Reading a nanobody interface on a SnoaL-like protein, one replacement at a time

The target is a SnoaL-like domain-containing protein from a Gammaproteobacteria bacterium, and the binder is a nanobody of 114 residues. Structures and binding effects here are all computed, not observed in an experiment.

Target sequence: MEIEKTKEIIRGFFKAVNEGDAQKVLEVYYHPDIRYWIPGNSKVSGFHNLESLGSVGFELLKAFPGGLQITIEDILVEGSLASVTATGKAKFSDGTDYDNEYHYFLRFQGEKIIEAREYMDTQKSLRMVEHANKVKK

Starting binder sequence: QVQLVESGGGLVQVGGSLRLSCVVSGSLSSLYDIGWYRQAPGKRREMVADIDYRGDKDYAGSVKGRFTISRDNAKKTSYLQMNNVKPEDTGVYYCRLFSWRYYWGQGTQVTVSS

Backbone model:
């Protein structure tokens, strides 16, 4: 796949994430056999398949009534691999800001993401995990 | 892209029953939570009942034992069965859905009369 086509797909993926379009993310951008890694020692950490990705993302995004906005900084592409640096911004329900820095390592099969590793400041993301658990109760 | 339409509101006598429905349409993953909120004149919108994607239910204390939430996943519909209604149950009832974002219906009026 051409470098510019890969970048175009990545921009479309984050646009779908930023729009909260769960169906498009899970059905258009993720390969059915996706393995998605989330760092840390939380109950959402580790490798996720397509089904658990849907539920994990679902639970975490409850922390942000207005949604999470990911802004791409840089995209590097080599063959079927990509590295993306980005920032994420949102507001919790009490109005306080969430502000984090992200890195995504992506592997493509065709035009779909088949493997991903997401990295961020896990101290900052801990509040999001705890907040989502409280909202569920 | 996601729309919620409430129905079943109206006038009901104290101690009576009413069933509200919320039909979900549009582009939606199979994973969603759905619930009911209400707003009386001059008051804040408050949670009434919620049912998550696993079927686990949660209720406000003021309606527990009187109201029952349910869902039919095949029809993408949530129901709120309101039994033994009281004057304080009067208000506009809103359906709320969560699927990565929150969506609200337009509301349906419930009026409890003596």
């Amino acid at each position: 796949m051409e470098i510019e086509k890969t970048k175009e797909i990545i921009r479309g993926f984050f646009k779908a994430v930023n729009e909260g379009d769960a169906q498009k993310v899970l059905e258009v951008y993720y390969h059915p056999d996706i393995r998605y890694w989330i760092p840390g020692n939380s109950k959402v950490s580790g490798f996720h398949n397509l089904e658990s990705l849907g539920s994990v993302g679902f639970e975490l995004l409850k922390a942000f009534p207005g949604g999470l906005q990911i802004t791409i900084e840089d995209i590097l592409v080599e063959g079927s691999l990509a590295s993306v640096t980005a920032t994420g911004k949102a507001k919790f329900s009490d109005g306080t800001d969430y502000d984090n820095e992200y890195h995504y390592f992506l592997r493509f099969q065709g035009e779909k993401i088949i493997e991903a590793r997401e990295y961020m400041d896990t101290q900052k993301s801990l509040r999001m995990v705890e907040h989502a658990n409280k909202v569920k109760k | 892209q996601v729309q919620l339409v409430e129905s079943g509101g109206g006038l009901v006598q104290v101690g009576g029953s009413l069933r509200l429905s919320c039909v979900v349409s549009g582009s939606l993953s199979s994973l969603y939570d759905i619930g009911w909120y209400r707003q009386a004149p001059g008051k804040r919108r408050e949670m009434v009942a919620d049912i998550d994607y696993r079927g686990d239910k949660d209720y406000a204390g003021s309606v527990k034992g009187r109201f029952t939430i349910s869902r039919d996943n095949a029809k993408k519909t949530s129901y709120l069965q309101m039994n033994n209604v009281k004057p304080e149950d009067t208000g506009v009832y809103y359906c709320r859905l969560f699927s990565w974002r929150y969506y609200w219906g337009q509301g349906t009026q419930v009026t409890v009369s003596s």

Residues are numbered sequentially along each chain. In the starting model, the binder sits on two helical stretches of the target and the loops beside them. One stretch includes N18, E19, A22 and Q23; the other includes G54, S55, F58, L61 and K62. From the binder's CDR1, S27 hydrogen-bonds to the target's Q23, L31 rests on G54, S55 and F58, and D33 forms a salt bridge with K62. From CDR2, Y53 touches F58, D52 pairs with K136, and R54 lies near that same lysine. CDR3 brings F98, W100, R101 and Y102. Each mutant below is compared with the incumbent, the best design so far, which at first is the starting binder.

Q: Might the S27T, R54S mutant be expected to bind the target more poorly?
A: Yes, poorer binding is expected, and the incumbent stays. In CDR1, S27 hydrogen-bonds to the target's Q23, while T27 makes no steady contact. In CDR2, R54 sits near K136, a like charge, and S54 touches nothing steadily. Removing that repulsion might be expected to help, so the lost bond to Q23 may matter more, but the pair cannot be separated. W100 gains G57 and R101 gains a hydrogen bond to the backbone of E19, without rescuing the prediction.

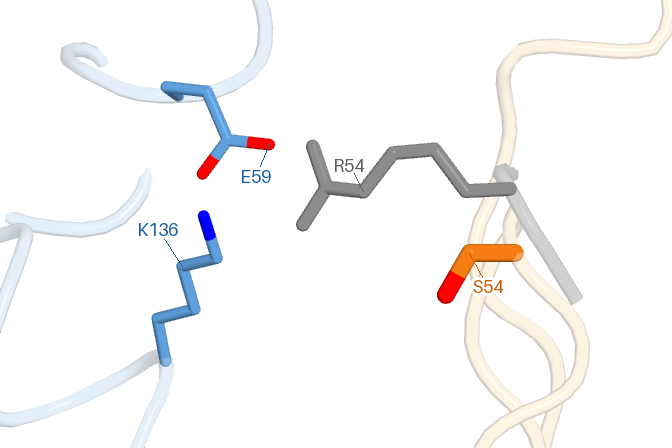
Close-up of the R54S replacement, with the old side chain gray, the new one orange and the target's E59 and K136 blue. Each close-up shows one of several predicted models, with close polar atoms joined by dashes; the text counts only contacts that most of the models share.

Q: Does the S29D mutant bind the target more tightly than the incumbent does, as far as the model can tell?
A: No, less tightly, by prediction, so S29 is kept. This CDR1 serine only grazes the target's A22 and Q23. With D29 the model finds no placement it can trust, so there are no new contacts to read. A likely reason is the negative charge, which is costly to press against a helix surface that offers it no clear partner.

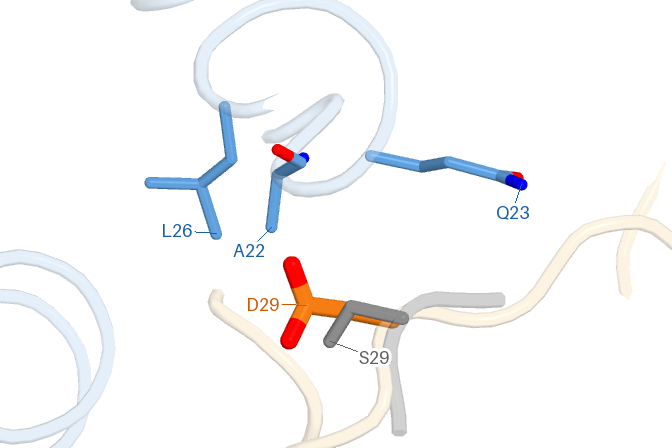
Close-up of the S29D replacement laid onto the earlier design's pose, near the target's A22, Q23 and L26.

Q: I wonder if you could help me understand the effect of L31S with W100Y on how well the binder is predicted to recognise the target.
A: Predicted recognition suffers badly, and neither replacement is carried forward. L31, in CDR1, covers the target's G54, S55 and F58; W100, in CDR3, spreads over G20, D21, A22, V25, F58 and L61. The mutant gives no reliable pose. S31 is small and polar, so lost greasy contact is a plausible cause, but Y100 changes at the same time and the result cannot be assigned to either.

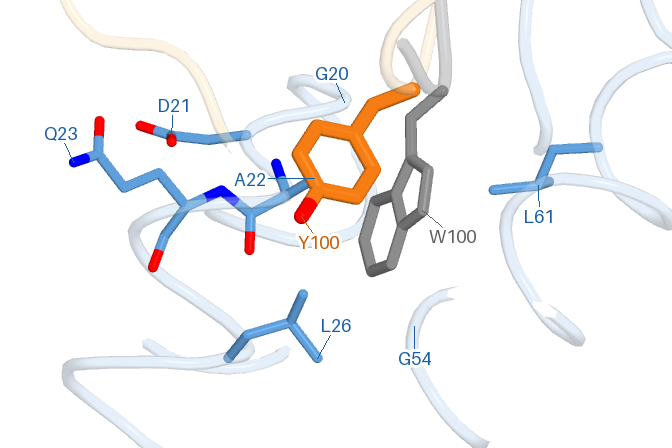
Close-up of the W100Y replacement laid onto the earlier design's pose, near the target's G20, A22, G54 and L61.

Q: Might the F98H, R101S mutant be expected to bind the target more poorly?
A: Yes, much poorer binding is expected, and the incumbent is unchanged. Both positions are in CDR3. F98 lies against the target's F58, L61 and K62; R101 hydrogen-bonds to the backbone of N18 and rests on E19, G20 and G67. The model cannot place the mutant with confidence. H98 is more polar than phenylalanine and S101 is much shorter than arginine, so either or both could weaken the contact.

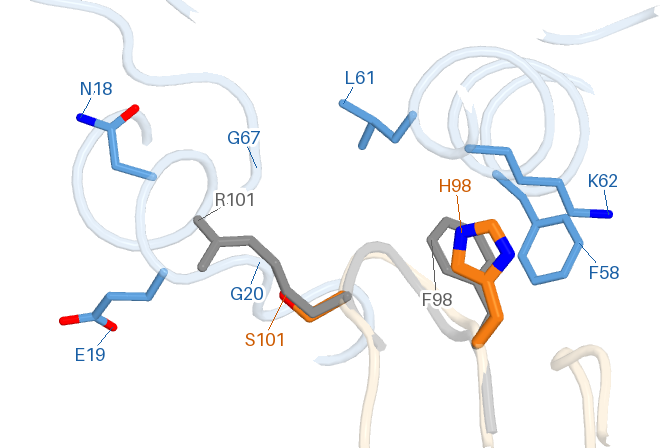
Close-up of the R101S and F98H replacements laid onto the earlier design's pose, near the target's N18, G20, F58 and L61.

Q: Does the Y53F, F98Q mutant bind the target more tightly than the incumbent does, in the computed ranking?
A: No, far less tightly, by prediction, and both original residues stay. Y53 in CDR2 touches the target's F58, and F98 in CDR3 covers F58, L61 and K62. The mutant's pose is not trustworthy. Q98 puts a polar amide where an aromatic ring met largely greasy neighbours, which may be the larger disturbance, though Y53F is not tested alone.

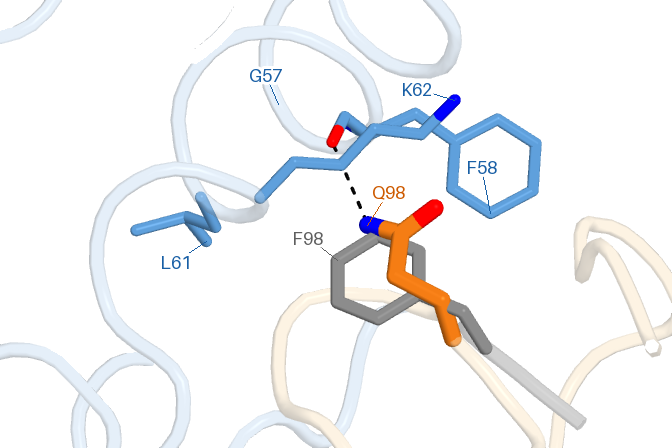
Close-up of the F98Q replacement, near the target's G57, F58, L61 and K62.

Q: I wonder if you could help me understand the effect of S29E on how well the binder is predicted to recognise the target.
A: Predicted recognition suffers heavily, and S29 remains. The serine has only light contact with the target's A22 and Q23, and E29 leaves the model without a dependable pose. Like aspartate at this position, glutamate brings a negative charge, and it is also longer; both features probably sit poorly against this helix.

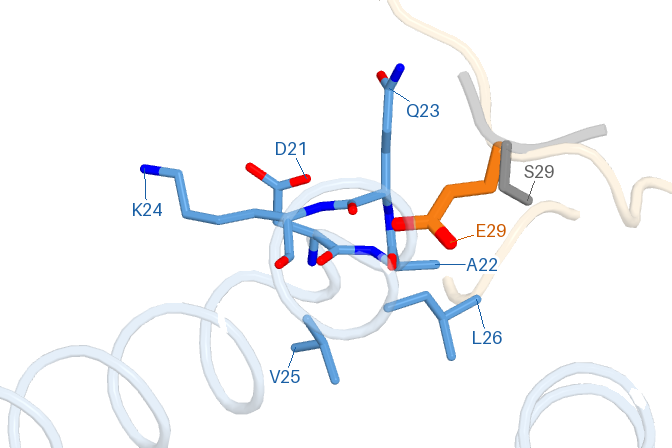
Close-up of the S29E replacement laid onto the earlier design's pose, near the target's D21, A22, Q23 and L26.

Q: Might the L28D mutant be expected to bind the target more poorly?
A: Yes, much more poorly, according to the prediction, and L28 is retained. This CDR1 leucine makes only slight contact with the target's Q23, yet D28 costs the model its confident placement. The swap trades a greasy side chain for a charged one with the target's acidic E27 nearby, so repulsion is a possible reason. The contacts alone do not explain so large a drop.

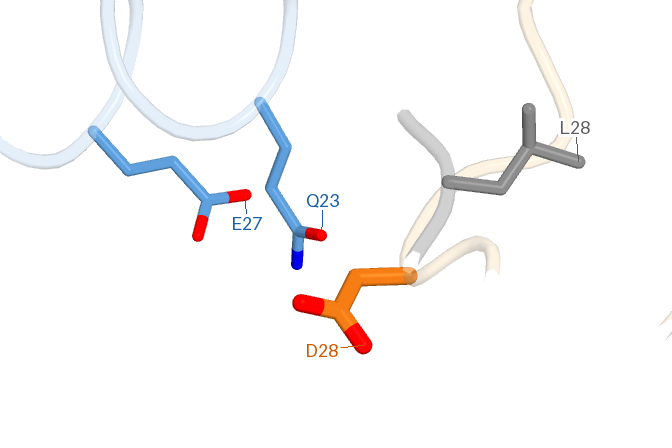
Close-up of the L28D replacement laid onto the earlier design's pose, near the target's Q23 and E27.

Q: Does the W100F mutant bind the target more tightly than the incumbent does, by the model's reckoning?
A: Yes, more tightly, by prediction, and the mutant becomes the incumbent. In CDR3, W100 touches the target's G20, D21, A22, V25, F58 and L61. F100 touches fewer residues: A22, G57, F58 and L61. Y102 now also hydrogen-bonds to the backbone of K62. The smaller ring may let the neighbouring loop settle better while staying aromatic.

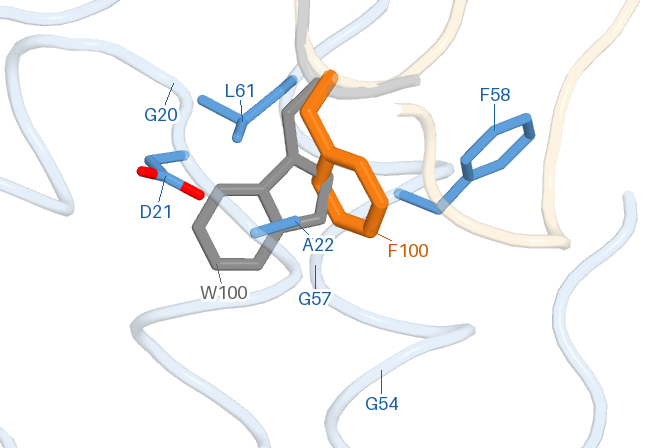
Close-up of the W100F replacement, near the target's A22, G57, F58 and L61.

Q: I wonder if you could help me understand the effect of Y102F on how well the binder is predicted to recognise the target.
A: Predicted recognition suffers, so the incumbent keeps Y102. This CDR3 tyrosine hydrogen-bonds to the backbone of the target's K62 and rests on K62 and P65. F102 keeps only the contact with P65. Because phenylalanine differs from tyrosine just by lacking the hydroxyl, the lost hydrogen bond is the likely reason.

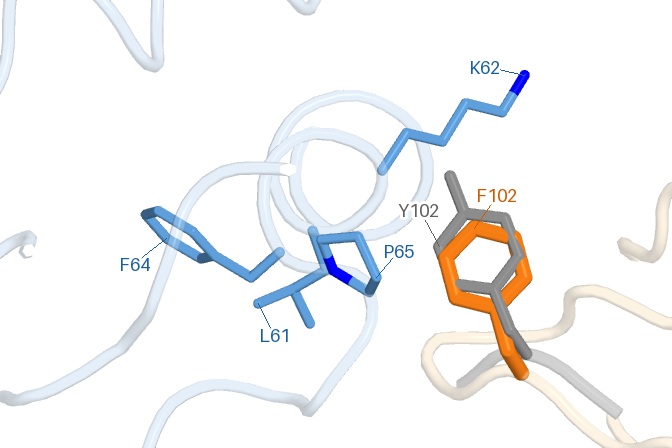
Close-up of the Y102F replacement, near the target's L61, K62, F64 and P65.

Q: Might the F98L, R101Y mutant be expected to bind the target more poorly?
A: Yes, far poorer binding is expected, and the incumbent holds. F98 covers the target's F58, L61 and K62, while R101 hydrogen-bonds to the backbone of N18 and rests on G20. No believable pose emerges for the mutant. L98 is greasy but not aromatic, and Y101 lacks arginine's positive charge; either loss could contribute, and the pair does not say which.

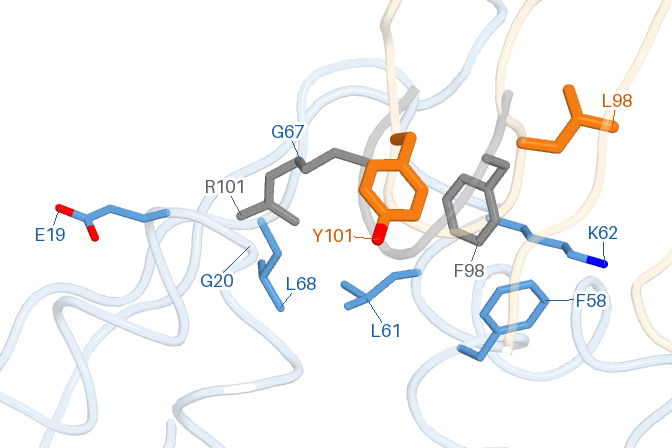
Close-up of the R101Y and F98L replacements laid onto the earlier design's pose, near the target's E19, G20, F58 and L61.

Q: Does the L31W, R101S mutant bind the target more tightly than the incumbent does, in prediction?
A: No, far less tightly, by prediction, and nothing is carried over. W31 reaches the target's G54, S55 and F58, one residue more than L31, which meets G54 and F58. S101, however, drops the hydrogen bond to the backbone of N18 and only brushes G20. Serine is probably too short to replace arginine here, although W31 may also play a part.

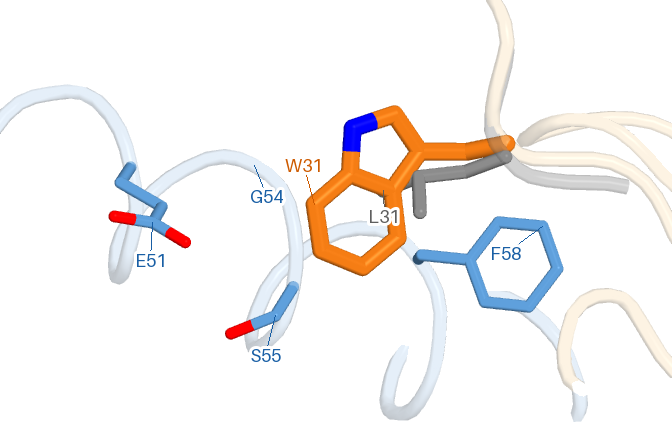
Close-up of the L31W replacement, near the target's E51, G54, S55 and F58.

Q: I wonder if you could help me understand the effect of S27A with F100L on how well the binder is predicted to recognise the target.
A: Predicted recognition suffers severely, and the incumbent stays. A27 loses the hydrogen bond to the target's Q23 and only grazes D21. L100 exchanges G57 and F58 for V17 and G20, keeping A22 and L61. The whole pose shifts: S29 now bonds to Q23, but L31 leaves F58 and Y102 loses its bond to the backbone of K62. Losing the aromatic ring may loosen the grip on F58, but S27A is not separated from it.

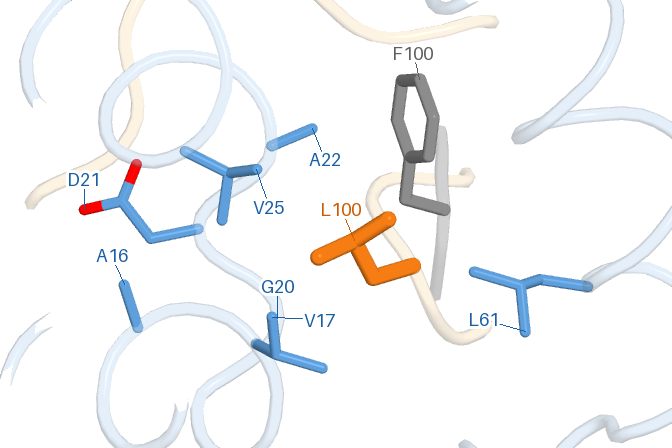
Close-up of the F100L replacement, near the target's V17, G20, A22 and L61.

Q: Might the L31W, R101N mutant be expected to bind the target more poorly?
A: Yes, poorer binding is expected, and the incumbent is kept. W31 again touches the target's G54, S55 and F58. N101 hydrogen-bonds to the backbone of E19 instead of N18, and its contact with G20 goes. The predicted drop is smaller than with S101 beside the same W31, which suggests that a side chain able to keep a backbone hydrogen bond is less damaging here. What W31 does alone stays unknown.

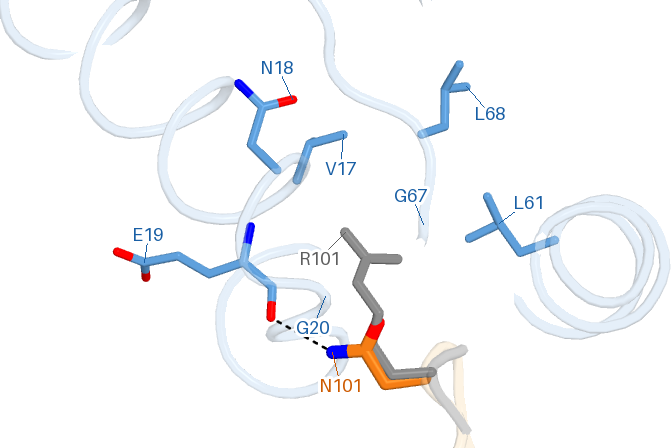
Close-up of the R101N replacement, near the target's N18, E19, G20 and G67.

Q: Does the Y32W, F100W mutant bind the target more tightly than the incumbent does, on the computed evidence?
A: No, about equally tightly, by prediction, so the incumbent is not replaced. In CDR1, W32 grazes the target's F58 just as Y32 does. W100 gains G20 and V25 but gives up G57, and L31 adds S55. These exchanges may balance out. Tryptophan at position 100 ranks below phenylalanine when Y32 is present, so W32 might be compensating, but no mutant tests it alone.

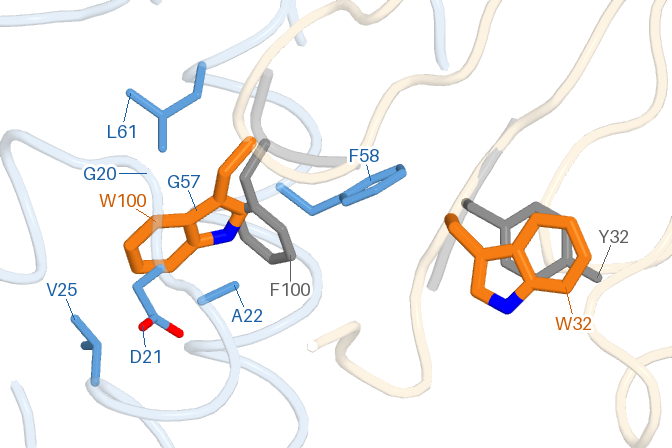
Close-up of the F100W and Y32W replacements, near the target's G20, A22, F58 and L61.

Q: I wonder if you could help me understand the effect of Y32W with F100Y on how well the binder is predicted to recognise the target.
A: Predicted recognition improves, and both replacements enter the incumbent. W32 still only grazes the target's F58. Y100 keeps F100's contacts with A22, G57, F58 and L61, adds G54, and hydrogen-bonds to the backbone of G54. L31 also gains S55. With W32 in common, Y100 ranks above W100, so the tyrosine's added hydroxyl is a reasonable explanation; the share due to W32 is unresolved.

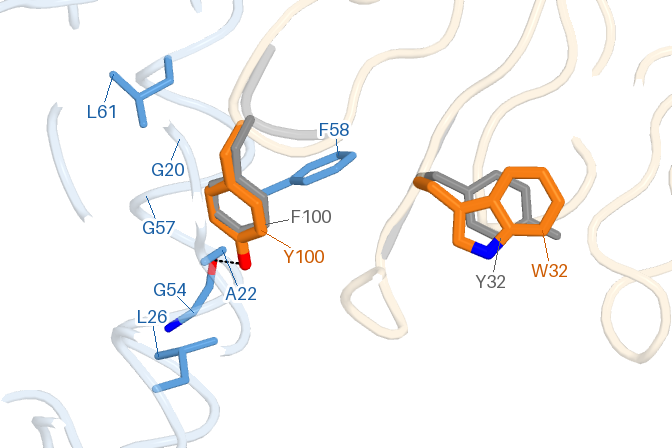
Close-up of the F100Y and Y32W replacements, near the target's A22, G54, F58 and L61.

Q: Might the Y102F mutant, now built on the new incumbent, be expected to bind the target more poorly?
A: Yes, much poorer binding is expected, and Y102 stays. The tyrosine hydrogen-bonds to the backbone of the target's K62 and rests on K62 and P65. With F102 the model no longer gives a pose worth trusting. Losing the hydroxyl is again the likely cause, though why the drop is larger in this background is not clear from the contacts.

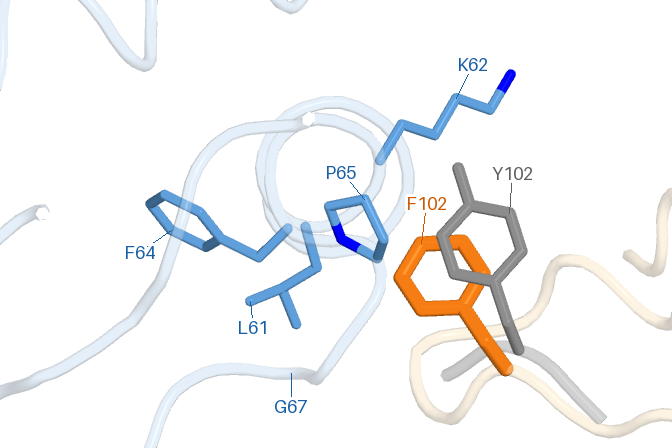
Close-up of the Y102F replacement laid onto the earlier design's pose, near the target's K62, F64 and P65.

The best design overall is therefore the starting binder with Y32W and W100Y. It is predicted to bind far better than the start, with a confidently modelled interface.

Final binder sequence: QVQLVESGGGLVQVGGSLRLSCVVSGSLSSLWDIGWYRQAPGKRREMVADIDYRGDKDYAGSVKGRFTISRDNAKKTSYLQMNNVKPEDTGVYYCRLFSYRYYWGQGTQVTVSS

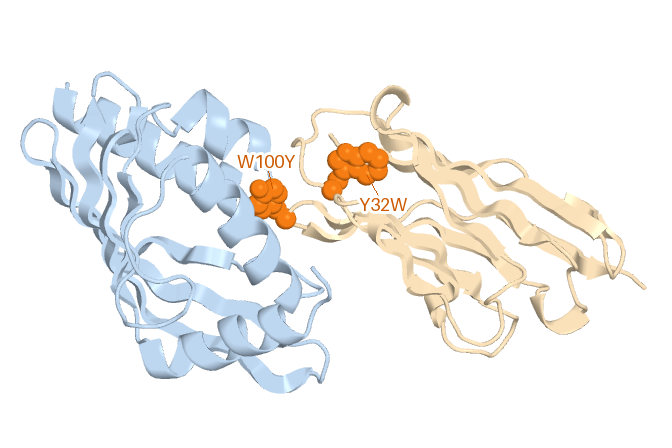
The whole final complex, with the target pale blue, the binder pale orange and the side chains that differ from the start shown as orange spheres.

What does this target want from a binder? The predictions favor an aromatic side chain at position 100, over the target's A22, F58 and L61. Tyrosine does best, with W32 present, and also bonds to the backbone of G54; leucine there comes with a shifted pose and a poor ranking, though S27A accompanies it. They favor keeping Y102, whose hydroxyl reaches the backbone of K62: this is the clearest lesson, since Y102F is tested alone twice. They favor F98 against F58, L61 and K62, and R101 by the backbone of the loop and helix around G20; every replacement tried at either ranks worse, but always in company. S27, bonded to Q23, carries the same caution. L31 suits the greasy patch at F58, though its replacements are never tested alone. D33, paired with K62, is untested but worth keeping. Above all, avoid acidic side chains at positions 28 and 29, where each one tried alone is predicted to weaken binding.